Researcher: The target is glycyl-tRNA synthetase subunit alpha from Bacteroidota, possibly just one domain of it.

Target sequence: MKKIIYLLLLITGSISAQTLHIYGGKDHDVYLGCLNCDNYNSDSVWNEYGKYGNSYNSNSIWNEYGNYGGGYSDTSPWNRYANNPPVIVDKQGNFYGYFTINEYKDKRANFDLALYLYEYYDMIRKDVGEWYKKIFD

Starting minibinder: MTLKEFLKKFKSSKIYKKYSDSLEGDQAYYFLLIMIKQGKSPKEIIKLVDNRNFSPEMKKFLKEELKEV

Backbone model:
Amino acid sequence: MKKIIYLLLLITGSISAQTLHIYGGKDHDVYLGCLNCDNYNSDSVWNEYGKYGNSYNSNSIWNEYGNYGGGYSDTSPWNRYANNPPVIVDKQGNFYGYFTINEYKDKRANFDLALYLYEYYDMIRKDVGEWYKKIFD
Amino acid sequence: MTLKEFLKKFKSSKIYKKYSDSLEGDQAYYFLLIMIKQGKSPKEIIKLVDNRNFSPEMKKFLKEELKEV
């Protein structure tokens, strides 16, 4: 909680403390979790026991065998050739871009946290809890 | 029609395609998606459209079409 507040205040100040949410699927209507929530939040991709952070769950970006985490899935952020990668939005409906390691995807999200995850996703999914500490502590 | 059906129709609309090279088309689509997921009514969404940074054409289209939902 405190470290998430620090990060949001540094980026956006008091009026823009926005949580970032991931939506996937061909129509981008499948919720895939909160990208910058604390690791106890049930929506957090950092909750390794939760619906969106557990690497065995079908709606987890960390599931390397799933539709939303597999390296060959067209709906995964981790497919360099995906045409339908997830998107990042906030609760006001602002669009932050496509969440994807496909460097050629038009309107690709390019804020610092996204760029960090593009580089380290393969290691992160092997130990989500430890990497949460590295990124947000 | 439902708001979810409207969202799908919007994605295939001429106005979405007209603004598809700019960020505005996707911003309008994901704005609608999020408002629908939050359970906003068409009337509530119409009020929010006025405060969005959309072109006058996009605002007019969204407000007129949402009145029919």
């Amino acid at each position: 909680m405190k470290k998430i507040i620090y990060l949001l205040l540094l980026i956006t100040g008091s009026i823009s403390a926005q949580t970032l949410h991931i939506y996937g699927g061909k129509d981008h209507d499948v919720y895939l979790g909160c990208l910058n929530c604390d690791n106890y939040n049930s929506d957090s991709v950092w909750n390794e026991y939760g619906k969106y952070g557990n690497s065995y769950n079908s709606n987890s970006i960390w599931n390397e065998y799933g539709n939303y985490g597999g390296g060959y899935s067209d709906t995964s952020p981790w497919n360099r050739y995906a045409n339908n990668p997830p998107v990042i939005v906030d609760k006001q409906g602002n669009f932050y871009g496509y969440f994807t390691i496909n460097e050629y995807k038009d309107k690709r999200a390019n804020f610092d946290l996204a760029l960090y995850l593009y580089e380290y996703y393969d290691m992160i999914r092997k130990d989500v809890g430890e990497w949460y500490k590295k990124i947000f502590d | 029609m439902t708001l979810k059906e409207f969202l799908k129709k919007f994605k295939s609309s001429k106005i979405y395609k007209k603004y598809s090279d700019s960020l505005e088309g996707d911003q309008a689509y994901y704005f609608l998606l999020i408002m629908i997921k939050q359970g906003k009514s068409p009337k509530e969404i119409i009020k929010l459209v006025d405060n969005r940074n959309f072109s006058p054409e996009m605002k007019k289209f969204l407000k007129e079409e949402l009145k029919e939902v």

Modeller: Every structure and every change in binding described here is a computed prediction, not a measurement.

Researcher: What does S20T do in the binder's loop?

Modeller: It leaves predicted binding about the same, so the starting design remains the current lead. Ser20 and Thr20 both hydrogen-bond to the target's Lys107 through their backbone, which probably explains why an extra methyl group matters so little.

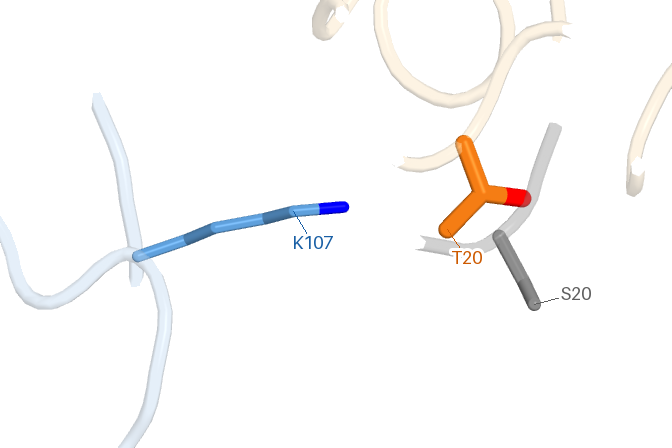
S20T beside the target's Lys107, with the old side chain in gray, the new one in orange and target residues in blue. These views use one predicted model apiece and draw its polar contacts as dashes; the text counts only contacts that most of the models share.

Researcher: What about L23F, in the binder's third helix?

Modeller: That substitution is predicted to strengthen binding, and the candidate becomes the current lead. Like the leucine, Phe23 rests against the target's Phe95 and Lys107. Its broader, flat ring may fit better against an aromatic neighbour and the hydrocarbon part of a lysine.

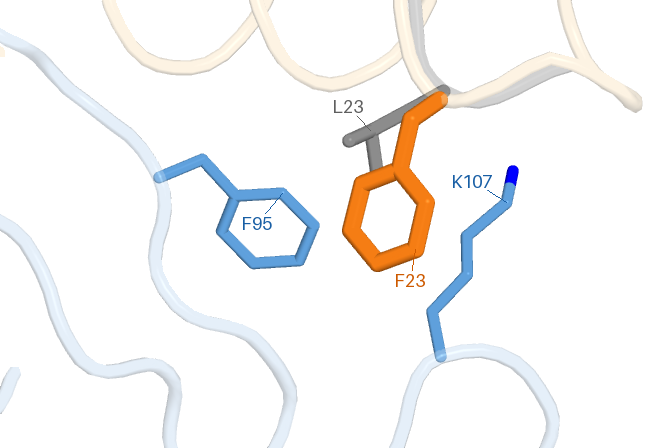
L23F with the target's Phe95 and Lys107.

Researcher: And Q27N, one turn along that helix?

Modeller: The candidate scores level with the current lead, so Gln27 stays. Both amides hydrogen-bond to the backbone of the target's Phe95. The shorter asparagine gives up glutamine's packing against that residue, apparently at little net cost.

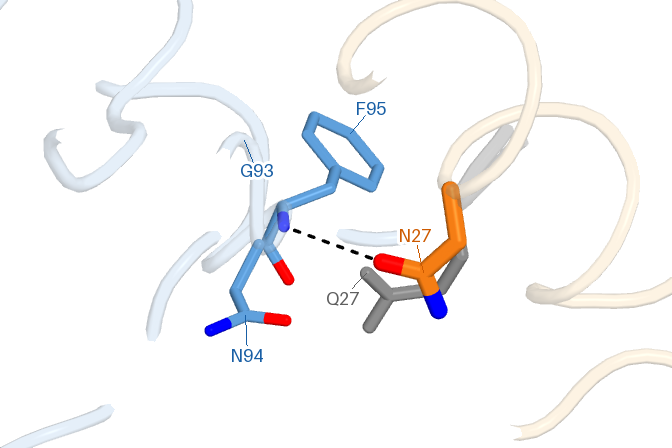
Q27N with the target's Gly93, Asn94 and Phe95.

Researcher: How does I34M fare, further down the helix?

Modeller: It is expected to be a far weaker binder and is dropped. Ile34 nestles against the target's Tyr23, Val89, Lys91 and Gly93, where two strands and a loop contribute surface. Methionine keeps these contacts except for Lys91. It is also hydrophobic, so the loss suggests that isoleucine's compact, branched shape matters.

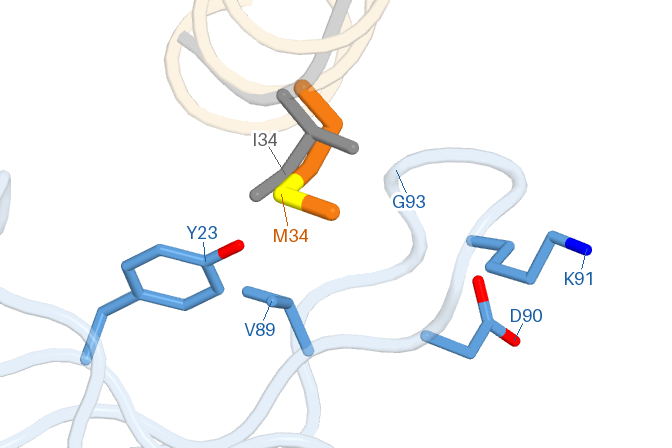
I34M with the target's Tyr23, Val89, Asp90, Lys91 and Gly93.

Researcher: What happens with R52Q, in a loop of the binder?

Modeller: Predicted binding weakens sharply, so Arg52 stays. Arginine hydrogen-bonds to the target's Asn94 and to the backbone of its Gln92 and Gly93. Glutamine only grazes Gln92, probably lacking the reach and the array of donors. The binder's Gln27 shifts its packing from the target's Phe95 to Asn94, and binder residues 27 and 29 gain hydrogen bonds to the target's backbone, without making up the loss.

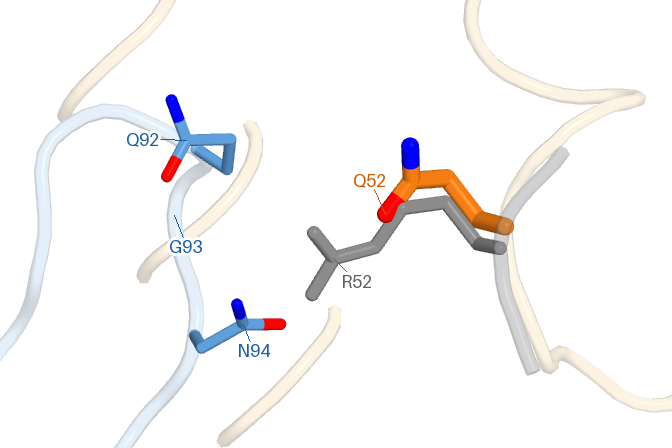
R52Q with the target's Gln92, Gly93 and Asn94.

Researcher: What does S22G do, just before the third helix?

Modeller: It is predicted to boost binding, and this candidate takes over as the current lead. Ser22 has no stable contact in the previous lead, whereas the backbone of Gly22 hydrogen-bonds to the target's Lys107. Glycine allows backbone angles that other residues disfavor, which may help the loop present that bond.

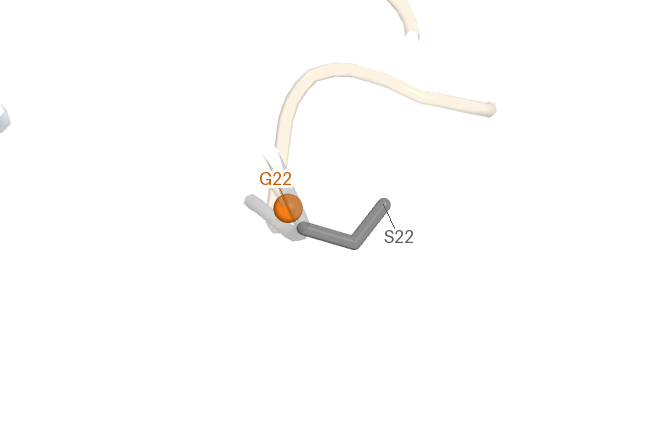
S22G, with no target residue near enough to be drawn.

Researcher: With Gly22 in place, what comes of Q27N?

Modeller: It scores above the current lead and is carried forward. Asn27 keeps the hydrogen bond to the backbone of the target's Phe95 but sheds glutamine's packing on Asn94 and Phe95, and the binder's Leu33 loses its packing on the target's His28. Those contacts do not explain the gain. The substitution is neutral alongside Ser22, so its value seems to depend on the neighbouring loop.

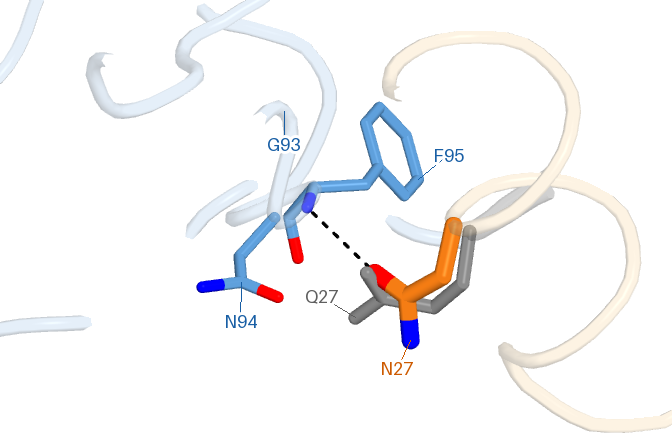
Q27N in the Gly22 binder, with the target's Gly93, Asn94 and Phe95.

Researcher: What is the prediction for I34E?

Modeller: Binding is expected to diminish greatly, and Ile34 is retained. Glutamate forms a salt bridge with the target's Lys91 and still touches Gly93, but loses isoleucine's packing on Tyr23 and Val89. An ion pair appears to be a poor trade for covering that hydrophobic patch.

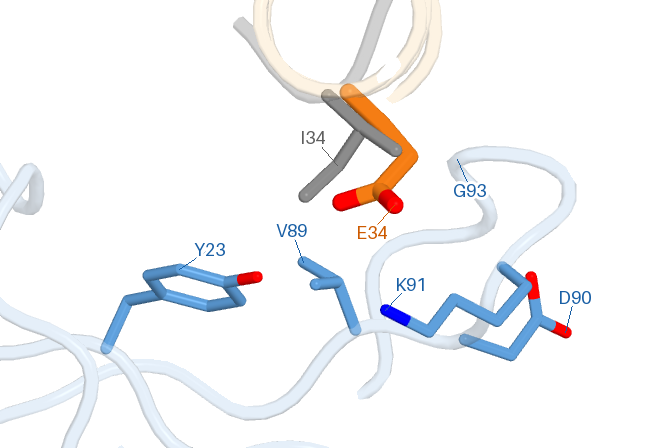
I34E with the target's Tyr23, Val89, Asp90, Lys91 and Gly93.

Researcher: And Y30Q, in the middle of the third helix?

Modeller: This candidate scores far below the current lead and is set aside. Tyr30 lies across the target's Val87, Val89 and Phe95. Glutamine no longer reaches Val87, and its polar amide probably suits the remaining nonpolar partners less well than a ring. An added hydrogen bond from the binder's Arg52 to the backbone of the target's Gly93 does not compensate.

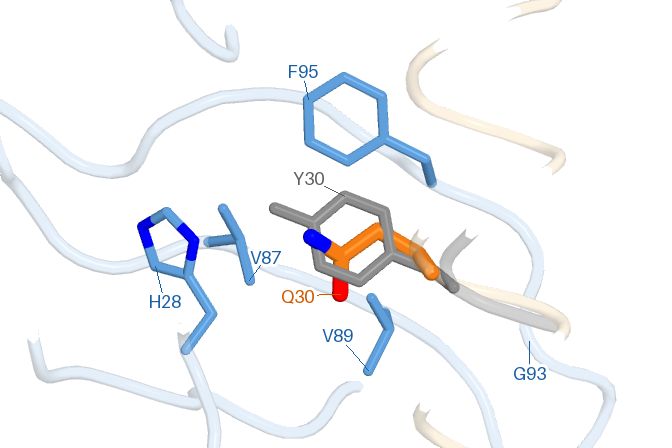
Y30Q with the target's His28, Val87, Val89, Gly93 and Phe95.

Researcher: How does L33I compare, a turn further on?

Modeller: It is predicted to weaken binding, so Leu33 stays. Leucine only brushes the target's His28 and Asp29, while isoleucine packs against its Tyr23 and Asp29. The binder's Tyr29 and Lys37 also gain packing on the target's Asp27 and Tyr31, respectively. However, Lys37 loses its packing and hydrogen bond with the target's Asp29, and the backbone hydrogen bond between the binder's Phe31 and the target's Gly93 disappears. Branching close to the backbone may unsettle how the helix sits.

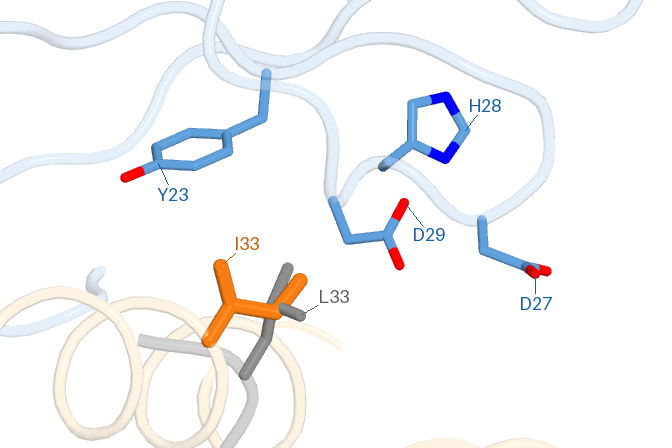
L33I with the target's Tyr23, Asp27, His28 and Asp29.

Researcher: What about R52Y?

Modeller: A much weaker binder is expected, and the current lead stands. Tyrosine packs on the target's Gln92 and keeps the hydrogen bond to its backbone, but loses arginine's bond to Asn94. The binder's Tyr30 gains packing on the target's Gly93, while Phe31 loses its backbone bond there. As with glutamine, the replacement seems unable to bridge this target loop the way arginine does.

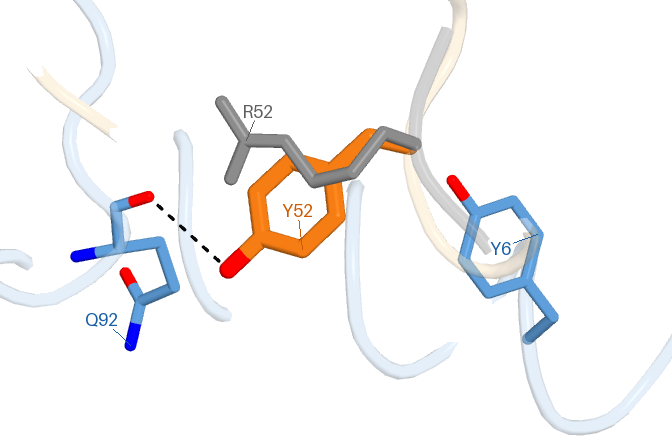
R52Y with the target's Tyr6 and Gln92, the old binder laid onto the new pose.

Researcher: What does G22Q do to the binder's loop?

Modeller: It is predicted to diminish binding sharply, so Gly22 remains. The backbone hydrogen bond to the target's Lys107 is lost, and glutamine finds no lasting contact in its place. Together with the serine comparison, this suggests that the loop sits best without a side chain here.

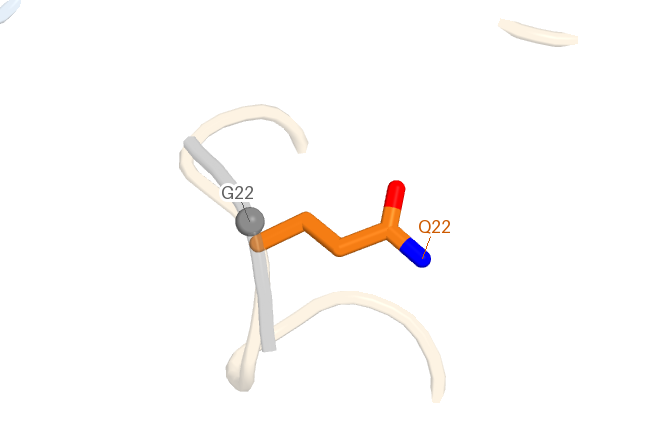
G22Q, with no target residue close enough to appear.

Researcher: How does I34W turn out?

Modeller: The candidate scores far below the current lead and is not kept. It yields no reliable bound arrangement, so its contacts cannot be described. The bulky indole may simply not fit where isoleucine meets the target's Tyr23, Val89, Lys91 and Gly93.

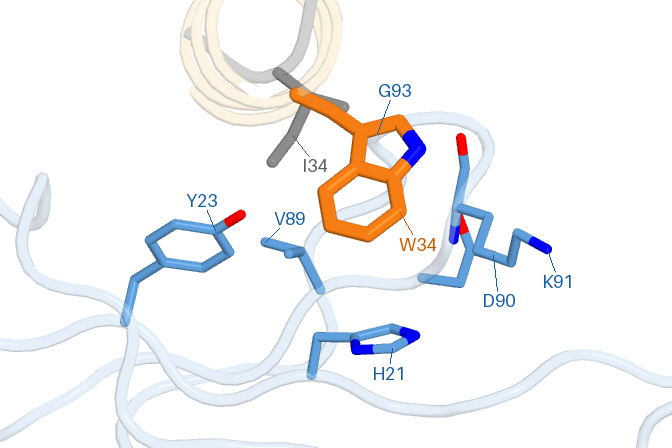
I34W with the target's His21, Tyr23, Val89, Asp90, Lys91 and Gly93.

Researcher: And Y30D?

Modeller: Predicted binding weakens greatly, and Tyr30 stays. The placement of this candidate on the target is too uncertain to interpret. A short, charged aspartate would be a poor cover for the target's Val87, Val89 and Phe95, which fits the loss seen with glutamine.

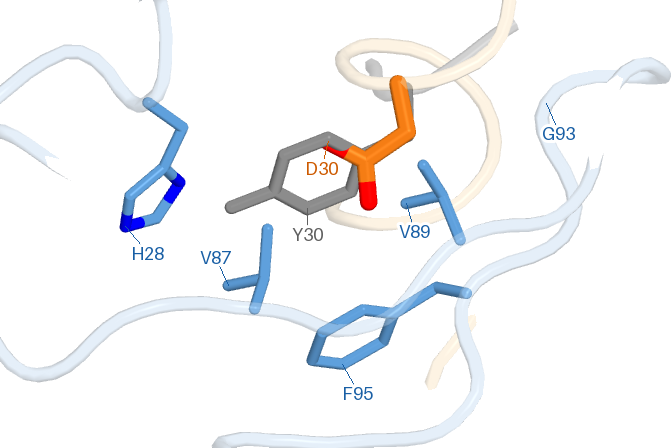
Y30D with the target's His28, Val87, Val89, Gly93 and Phe95.

Researcher: What happens with L33F?

Modeller: It is expected to be a stronger binder and becomes the current lead. Phenylalanine replaces leucine's glancing contacts with packing on the target's Tyr23 and Asp29, although the binder's Lys37 loses its hold on Asp29. Isoleucine makes that same exchange and fares worse, so reaching those residues is not enough. The difference may lie in the aromatic ring, or in Phe33 preserving the backbone bond between the binder's Phe31 and the target's Gly93.

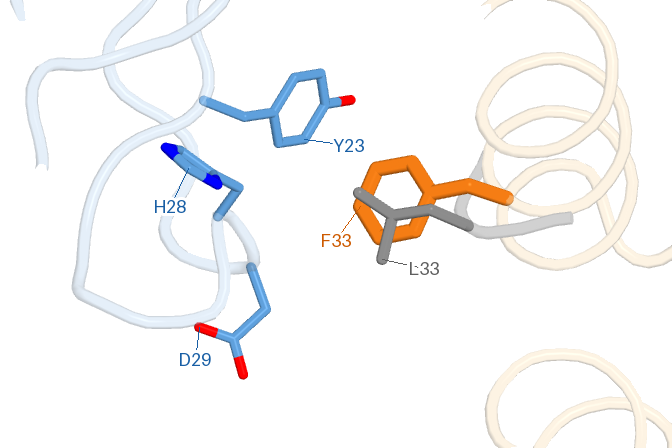
L33F with the target's Tyr23, His28 and Asp29.

Researcher: What about K37F, one turn beyond it?

Modeller: That substitution is predicted to weaken binding, so Lys37 is kept. Lysine packs against the target's Tyr23, whereas phenylalanine hardly reaches it. A long, flexible chain can probably settle along that ring more easily than a rigid aromatic group can from this position.

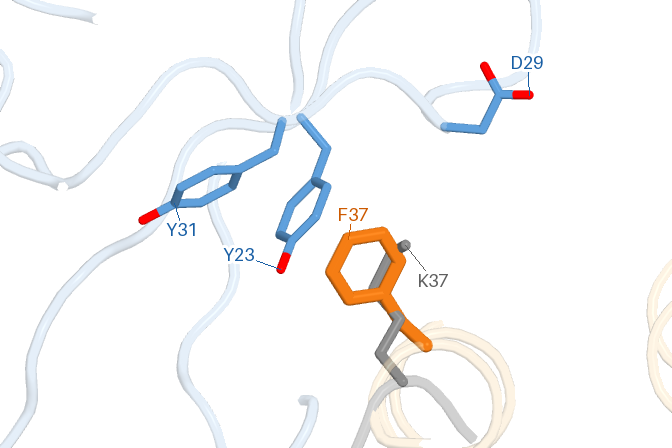
K37F with the target's Tyr23, Asp29 and Tyr31.

Researcher: Which design comes out best overall?

Modeller: The one carrying S22G, L23F, Q27N and L33F. It scores far above the starting design, and its interface is predicted with confidence.

Final sequence: MTLKEFLKKFKSSKIYKKYSDGFEGDNAYYFLFIMIKQGKSPKEIIKLVDNRNFSPEMKKFLKEELKEV

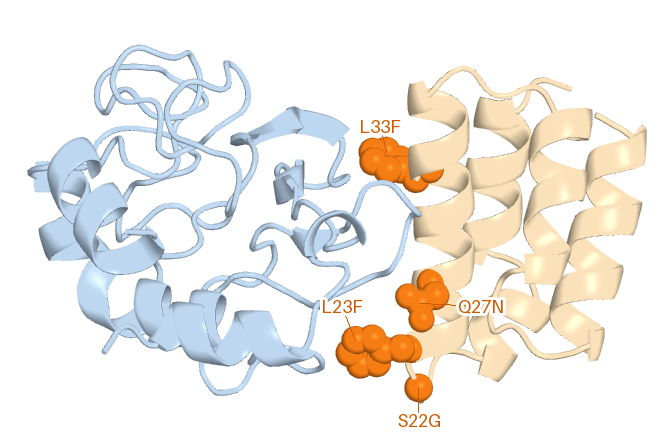
The whole final complex, with the target in pale blue, the binder in pale orange and the side chains that differ from the start as orange spheres.

Researcher: So what does this target want from a binder?

Modeller: The predictions favor a helix with well-fitted hydrophobic side chains. An aromatic Tyr30 covers the target's Val87, Val89 and Phe95, and a compact, branched Ile34 fits against its Tyr23, Val89, Lys91 and Gly93. Phenylalanine is preferred at binder position 23, against the target's Phe95 and Lys107, and at position 33, against its Tyr23 and Asp29, with a flexible Lys37 alongside.

Around that core, they favor the binder's Arg52 bridging the target's Gln92 and Asn94, Gly22 offering its backbone to the target's Lys107, and, with that glycine present, Asn27 bonding to the backbone of the target's Phe95. Serine and threonine serve about equally at binder position 20. The binder's Asp26 forms a salt bridge with the target's Lys107, and its Phe31 and Gln38 bond to the backbone of the target's Gly93 and Lys91, though no substitution tests these positions.

The predictions argue against small polar or charged replacements for the binder's Tyr30, and against a charged, bulky or unbranched residue in place of Ile34. They also disfavor a side chain at position 22, isoleucine at 33, phenylalanine at 37, and glutamine or tyrosine at 52.